Scientist: The target is L-2-amino-thiazoline-4-carboxylic acid hydrolase: MDLAGGSVNAELDDRDVIEYFKRSYRAVDGLWFMKVEERYGFDTALEIDDDVWRVMPKIQARALKSIMNESNGLESLARCFTAKLSLEEFEFASTCDGRCARFVVTRCPWHEIMVRAGRAELNERVGSRICWSELEVWASEFGDGIVPRRDRRICRGDESCEIEFELKNGAEH

The starting design is a 64-residue minibinder: GLTIDEAFRRMMTHAAEGVERLEELADRGAPLDEVRDTIVQMNANAGEDLNALLDAIVRRRRQQ

Predicted structure:
């Protein structure tokens, strides 16, 4: 077996590499959460997770803007957030007009992870805190006049997550 | 920018260093604020490493 420095290039394609790291990242994320929870309790683990997810969307959004050659504004946000959801393997439909970008998520992999771990009863608390922090940061990374909103959430038992980003500033009329 | 192999090795190095950091904190019973800051930094580093890998893959595809 020839693995000497070239194994990624010789036997694995880019999809294999991406999938390996997506699985590894999700596993590490859950592992530290459980370890903190064991030592300090769920509320502390959730607070730290919230701190993480006030930083991670900045990193994600800035990278996607660069990779996709996007800038600020609602339409750029819609395209980058679409890419983020696709990369994270959400199932969703999206629309964007000049004032509102709307996403209807019908499958949330993070919710599914919690269900498989036997922890579905905690999903609403996690989704209530973490997902909102993500939306606030995503909006702010694309402009001060963009306001996030959500109406329905899979994590509380709804059929879908309904996420909106709206331009709140009327001065752009 | 990094090649795919370089990005992969960097990720593995950072992951190993992060585990060692957390074990050290646990061994000495470090304050919660220090644990929190370490975890936040570990996740930020992982995010940057994933971005470097994604960028390397996109650059390779665009060159083909």
């Amino acid at each position: 077996m020839d693995l000497a420095g070239g194994s990624v290039n010789a036997e694995l394609d880019d999809r294999d590499v991406i999938e390996y790291f997506k699985r590894s990242y999700r596993a590490v994320d859950g592992l530290w959460f459980m370890k903190v929870e064991e030592r300090y309790g769920f509320d502390t683990a959730l607070e730290i997770d919230d701190d993480v997810w006030r930083v991670m969307p900045k990193i994600q959004a800035r990278a996607l803007k660069s990779i996709m050659n996007e800038s600020n504004g609602l339409e750029s946000l819609a395209r980058c957030f679409t890419a983020k959801l696709s990369l994270e393997e959400f199932e969703f439909a999206s629309t964007c007009d000049g004032r509102c970008a709307r996403f209807v998520v019908t499958r949330c992999p993070w919710h599914e992870i919690m269900v498989r771990a036997g922890r579905a009863e905690l999903n609403e608390r996690v989704g209530s805190r973490i997902c909102w922090s993500e939306l606030e940061v995503w909006a702010s990374e694309f402009g001060d006049g963009i306001v996030p909103r959500r109406d329905r959430r899979i994590c509380r038992g709804d059929e879908s997550c309904e996420i909106e980003f709206e331009l709140k500033n009327g001065a752009e009329h | 920018g990094l090649t795919i192999d370089e990005a992969f090795r960097r990720m593995m190095t950072h992951a190993a260093e992060g585990v060692e950091r957390l074990e050290e904190l646990a061994d000495r019973g470090a304050p919660l604020d220090e644990v929190r800051d370490t975890i936040v930094q570990m996740n930020a580093n992982a995010g940057e490493d994933l971005n470097a890998l994604l960028d390397a893959i996109v650059r390779r595809r665009r060159q083909q």

Where do they meet?

Colleague: The binder's second helix lies along a helical, largely hydrophobic surface that includes the target's Phe21, Tyr25, Trp32, Val52 and Ile67, and forms salt bridges with target Asp14. Its first helix also reaches Phe21. Every structure and binding outcome here is computed, and none is measured.

Scientist: Let's compare each binder variant with the best so far, the parent sequence. Ile57, in the second helix, touches target Asp14 and Ile18. Does Ile57Val reduce binding?

Colleague: Yes, it is predicted to, and no reliable pose emerges. Valine is one carbon shorter and may not reach those neighbours.

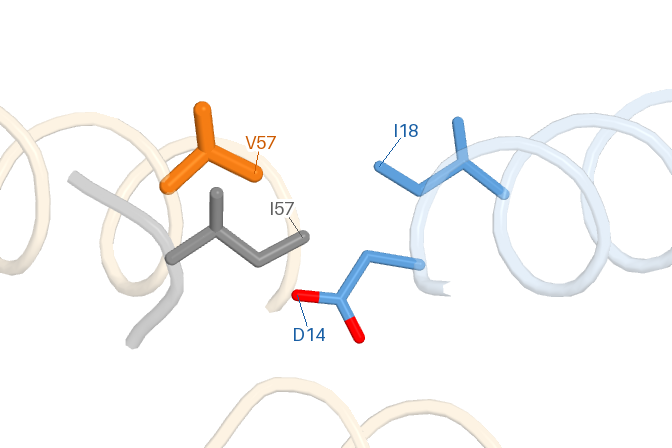
Ile57Val beside target Asp14 and Ile18, with the old side chain gray, the new one orange and target residues blue. Only one of the repeated predictions is pictured each time, with dashes for its possible hydrogen bonds; the text goes by what most predictions agree on, which may be fewer bonds.

Scientist: Asn43, midway along that helix, meets target Val52. With Asn43Leu, is binding tightened or loosened?

Colleague: Greatly loosened, in the prediction. There is no dependable structure to explain it, but leucine is similar in size, so asparagine's polarity may matter.

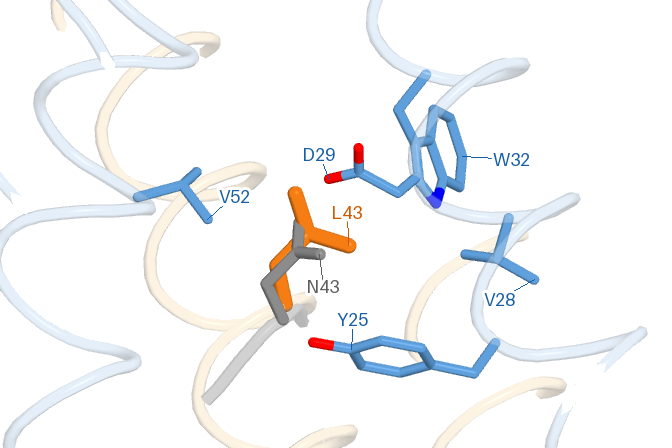
Asn43Leu among target Tyr25, Val28, Asp29, Trp32 and Val52.

Scientist: Leu32, early in the second helix, rests against target Tyr40 and Thr44. Is the Leu32Tyr variant a stronger binder?

Colleague: No, it's predicted to be weaker, and its placement is uncertain. The aromatic ring may be too bulky there.

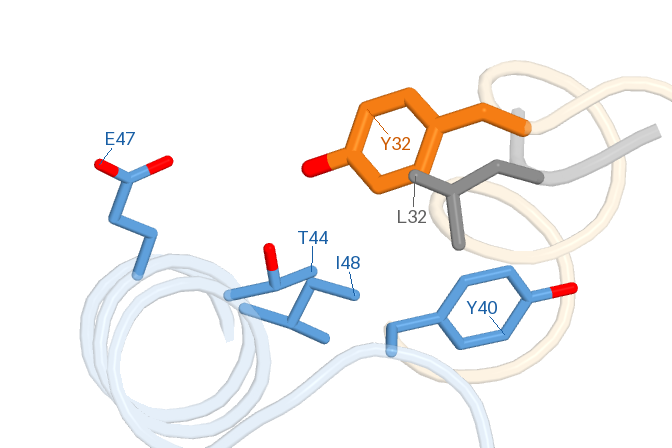
Leu32Tyr near target Tyr40, Thr44, Glu47 and Ile48.

Scientist: Val40, two turns on, touches target Asp51. Does Val40Phe reduce binding?

Colleague: Yes, predicted binding falls sharply, with no trustworthy pose. A large ring probably keeps the helix from lying close to the target.

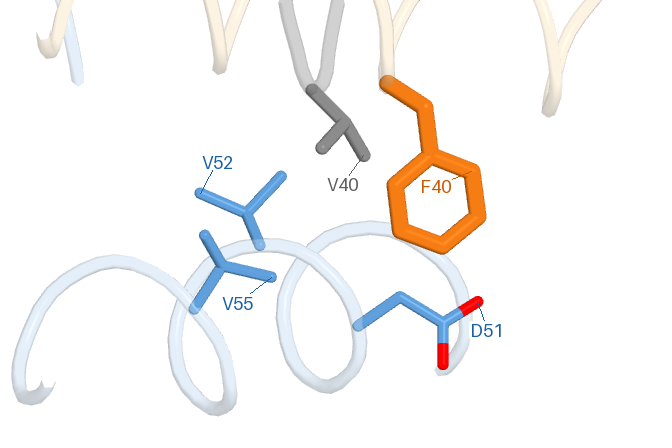
Val40Phe beside target Asp51, Val52 and Val55.

Scientist: The binder's Asn51, also in the second helix, hydrogen-bonds to the backbone of target Ile59 and touches Ala63. Does Asn51Phe tighten or loosen binding?

Colleague: It loosens it greatly, as modelled, and no clear pose remains. Phenylalanine adds bulk and cannot make that bond, and this variant alone can't separate the two effects.

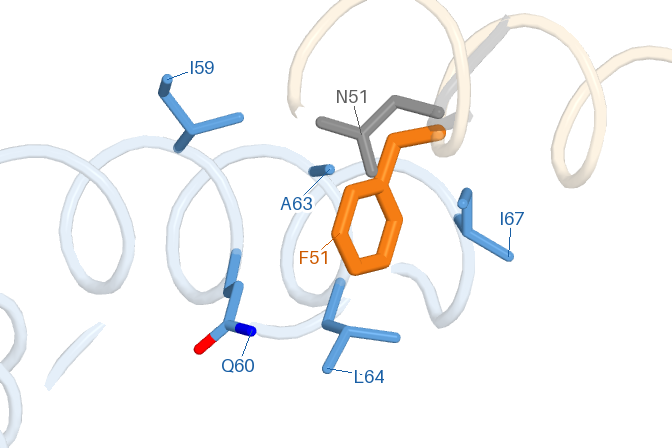
Asn51Phe among target Ile59, Gln60, Ala63, Leu64 and Ile67.

Scientist: In the first helix, Met11 leans on target Phe21. Is the Met11Phe variant a stronger binder?

Colleague: Yes, far stronger by prediction, and it becomes the parent sequence. Phe11 contacts target Phe21, Ser24 and Tyr25. Binder Asn43 gains a hydrogen bond to Tyr25, while binder Asp5 loses one to target Asn9. The rigid ring likely fits this aromatic patch better than flexible methionine does.

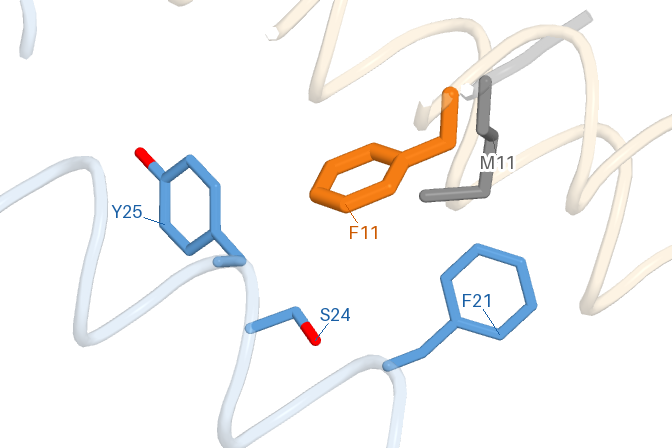
Met11Phe beside target Phe21, Ser24 and Tyr25.

Scientist: Asn43 now has that bond to target Tyr25 and touches Val52 and Met56. With Phe11 in place, does Asn43Leu reduce binding?

Colleague: Yes, the computed loss is large. Leucine contacts target Tyr25, Trp32 and Val52, and binder Met42 reaches Trp32, but the hydrogen bond is gone. Hydrophobic contact apparently cannot replace it.

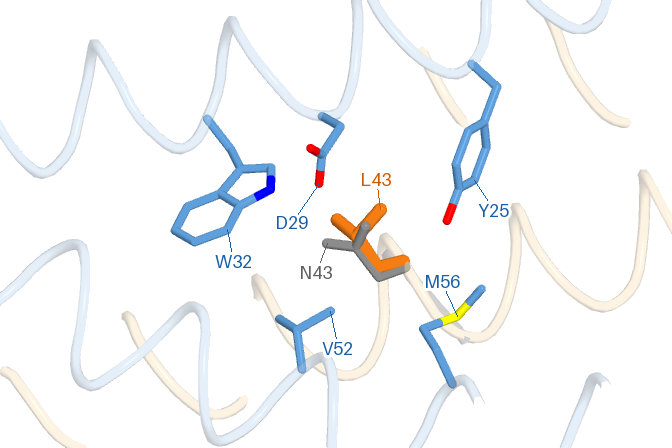
Asn43Leu among target Tyr25, Asp29, Trp32, Val52 and Met56.

Scientist: Phe8, in the first helix, lies against target Tyr20 and Phe21. With Phe8Arg, is binding tightened or loosened?

Colleague: Loosened, going by the model. Arginine keeps only Phe21, and binder Val40 loses contact with target Val52. A flexible, charged side chain probably covers the aromatic pair less well.

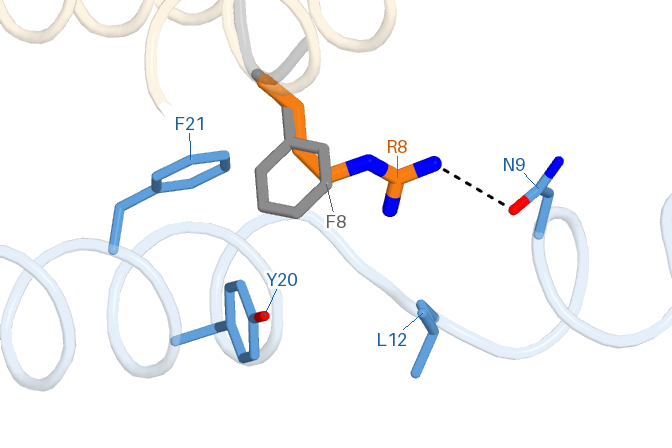
Phe8Arg near target Asn9, Leu12, Tyr20 and Phe21.

Scientist: Back to Asn43, with its bond to target Tyr25. Is the Asn43Ile variant a stronger binder?

Colleague: No, it's expected to be far weaker. Isoleucine touches target Trp32, Val52 and Met56, and binder Met42 again meets Trp32. As with leucine, the missing hydrogen bond is the likely cost.

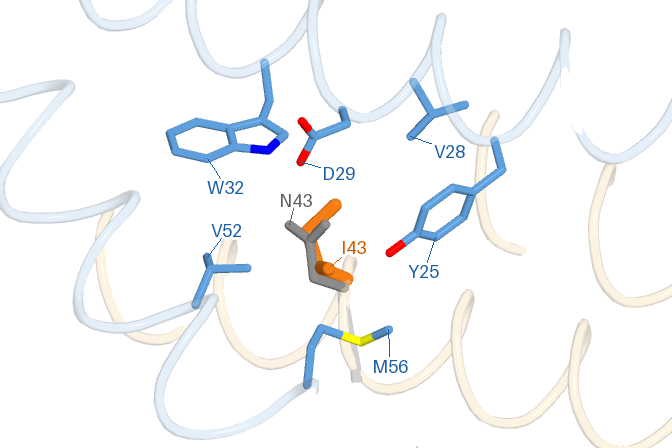
Asn43Ile among target Tyr25, Trp32, Val52 and Met56.

Scientist: Leu53, late in the second helix, covers target Val17 and Phe21. Does Leu53Glu reduce binding?

Colleague: Yes, predicted binding drops. Glutamate finds no lasting contact and the binder shifts. Its Val19 now meets target Leu31, and its Ala26 meets target Arg39 and Tyr40, but target Tyr25 loses the bond from Asn43 and its contact with binder Ala46. The hydrophobic patch probably disfavors a charge.

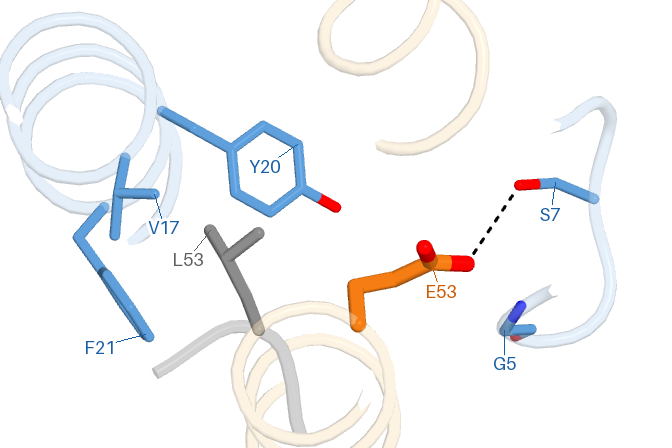
Leu53Glu near target Val17, Tyr20 and Phe21.

Scientist: In the parent sequence, Ala46 on the second helix touches target Tyr25. With Ala46Met, is binding tightened or loosened?

Colleague: Tightened, the prediction says, so this swap joins Phe11 in the parent sequence. Methionine keeps Tyr25 and reaches target Val28. Binder Met42 gains target Val28 and Trp32, and binder Asp55 gains target Ile67. The longer side chain seems to fill hydrophobic space that alanine leaves empty.

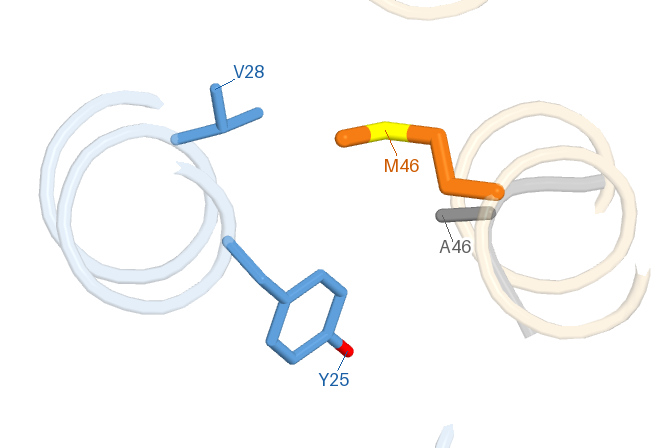
Ala46Met beside target Tyr25 and Val28.

Scientist: Asn43 still bonds to target Tyr25 and touches Val52. Is the Asn43His variant a stronger binder?

Colleague: No, it's modelled as weaker. Histidine touches target Tyr25, Trp32, Val52 and Met56 and hydrogen-bonds to Asp29 and Trp32, yet loses the bond to Tyr25. Its polarity may soften the loss, but that particular bond seems to matter more than added contacts.

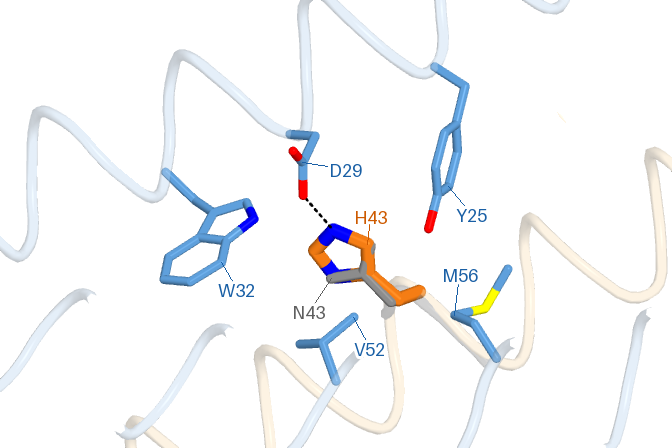
Asn43His among target Tyr25, Asp29, Trp32, Val52 and Met56.

Scientist: Ala26, in the first helix, only grazes target Arg39. Does Ala26Leu reduce binding?

Colleague: No, it increases predicted binding, and the swap is carried forward. Leu26 lies against target Lys35, with a backbone hydrogen bond to Arg39. Binder Leu22 gains target Trp32, and binder Glu23 forms a salt bridge with Lys35. Leucine probably uses the lysine's hydrocarbon stem to settle this end of the helix.

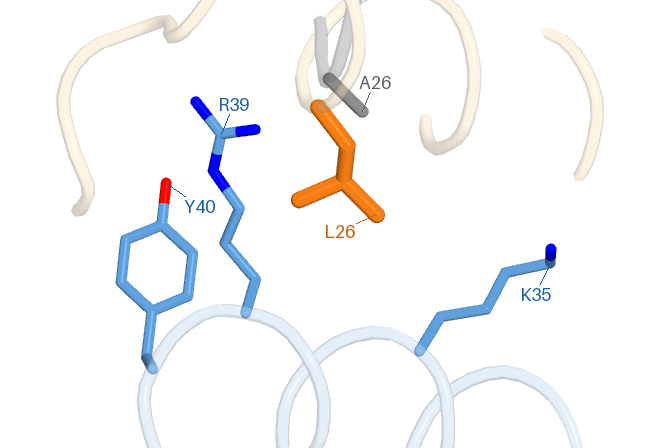
Ala26Leu near target Lys35, Arg39 and Tyr40.

Scientist: Binder Asn51 still bonds to the backbone of target Ile59 and touches Ala63. With Asn51Ser, is binding tightened or loosened?

Colleague: Seemingly neither, as computed, so the parent sequence stays. Serine only brushes target Ile59, Ala63 and Ile67. Binder Phe11 regains contact with target Phe21, while Asn43 loses its packing against target Tyr25. The backbone bond looks dispensable, which points to bulk as the trouble with Asn51Phe.

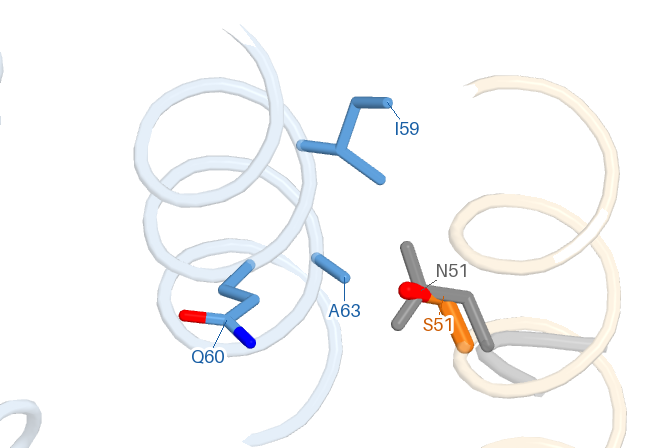
Asn51Ser beside target Ile59, Gln60 and Ala63.

Scientist: Arg36, in the second helix, lies along target Ile48 and forms a salt bridge with target Asp51. Is the Arg36Met variant a stronger binder?

Colleague: No, it's predicted to be much weaker. Methionine keeps Ile48 but loses Asp51 entirely, which suggests the charge pairing is important.

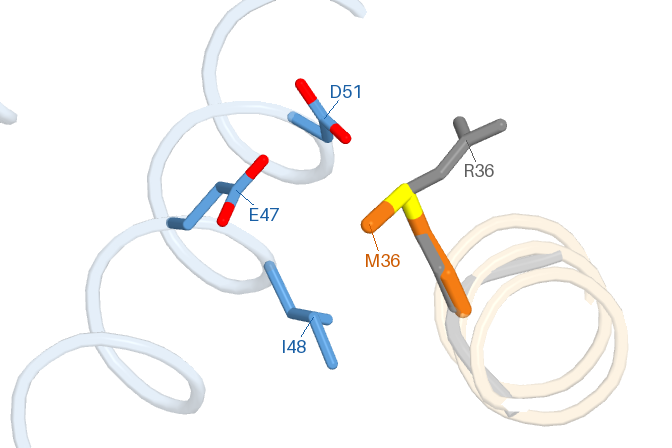
Arg36Met near target Glu47, Ile48 and Asp51.

Scientist: Leu32 still rests on target Tyr40 and Thr44. Does Leu32Ile reduce binding?

Colleague: No, predicted binding holds about level, and the parent sequence keeps leucine. Isoleucine touches the same pair, so an aliphatic side chain of that size seems sufficient. Elsewhere, binder Phe11 regains target Phe21, Asn43 loses its packing against target Tyr25, and binder Arg61 loses its salt bridge to target Asp14.

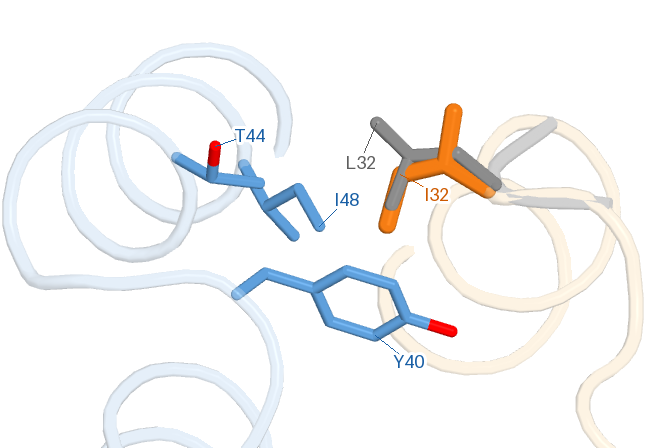
Leu32Ile beside target Tyr40, Thr44 and Ile48.

Scientist: Which variant is best overall?

Colleague: Met11Phe + Ala46Met + Ala26Leu, which has a confidently modelled interface and is predicted to bind far better than the start. Its sequence is: GLTIDEAFRRFMTHAAEGVERLEELLDRGAPLDEVRDTIVQMNANMGEDLNALLDAIVRRRRQQ

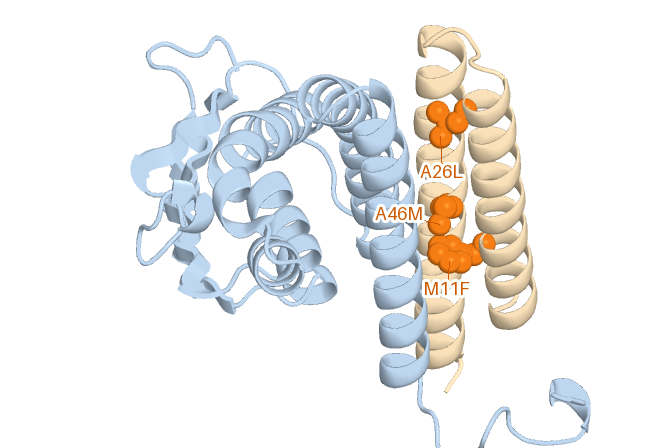
The final complex, with the target pale blue, the binder pale orange and the side chains from Met11Phe + Ala46Met + Ala26Leu as orange spheres.

Scientist: So what does this target want from a binder?

Colleague: The predictions favor hydrophobic coverage from both helices. That means aromatic rings at binder positions 8 and 11 for the target's Tyr20 to Tyr25 stretch, a long nonpolar side chain at 46 for target Tyr25 and Val28, and leucine at 26 against target Lys35. They also favor keeping Leu53 and Ile57, with either leucine or isoleucine at 32.

Within that surface, they favor two polar binder residues: Asn43, hydrogen-bonded to target Tyr25, and Arg36, paired with target Asp51. Binder position 51 accepts asparagine or serine.

They disfavor aromatic bulk at 32, 40 and 51, arginine at 8, glutamate at 53 and the shorter valine at 57. Among the largest predicted losses are those from making 36 or 43 nonpolar, even when the replacement still sits against the target.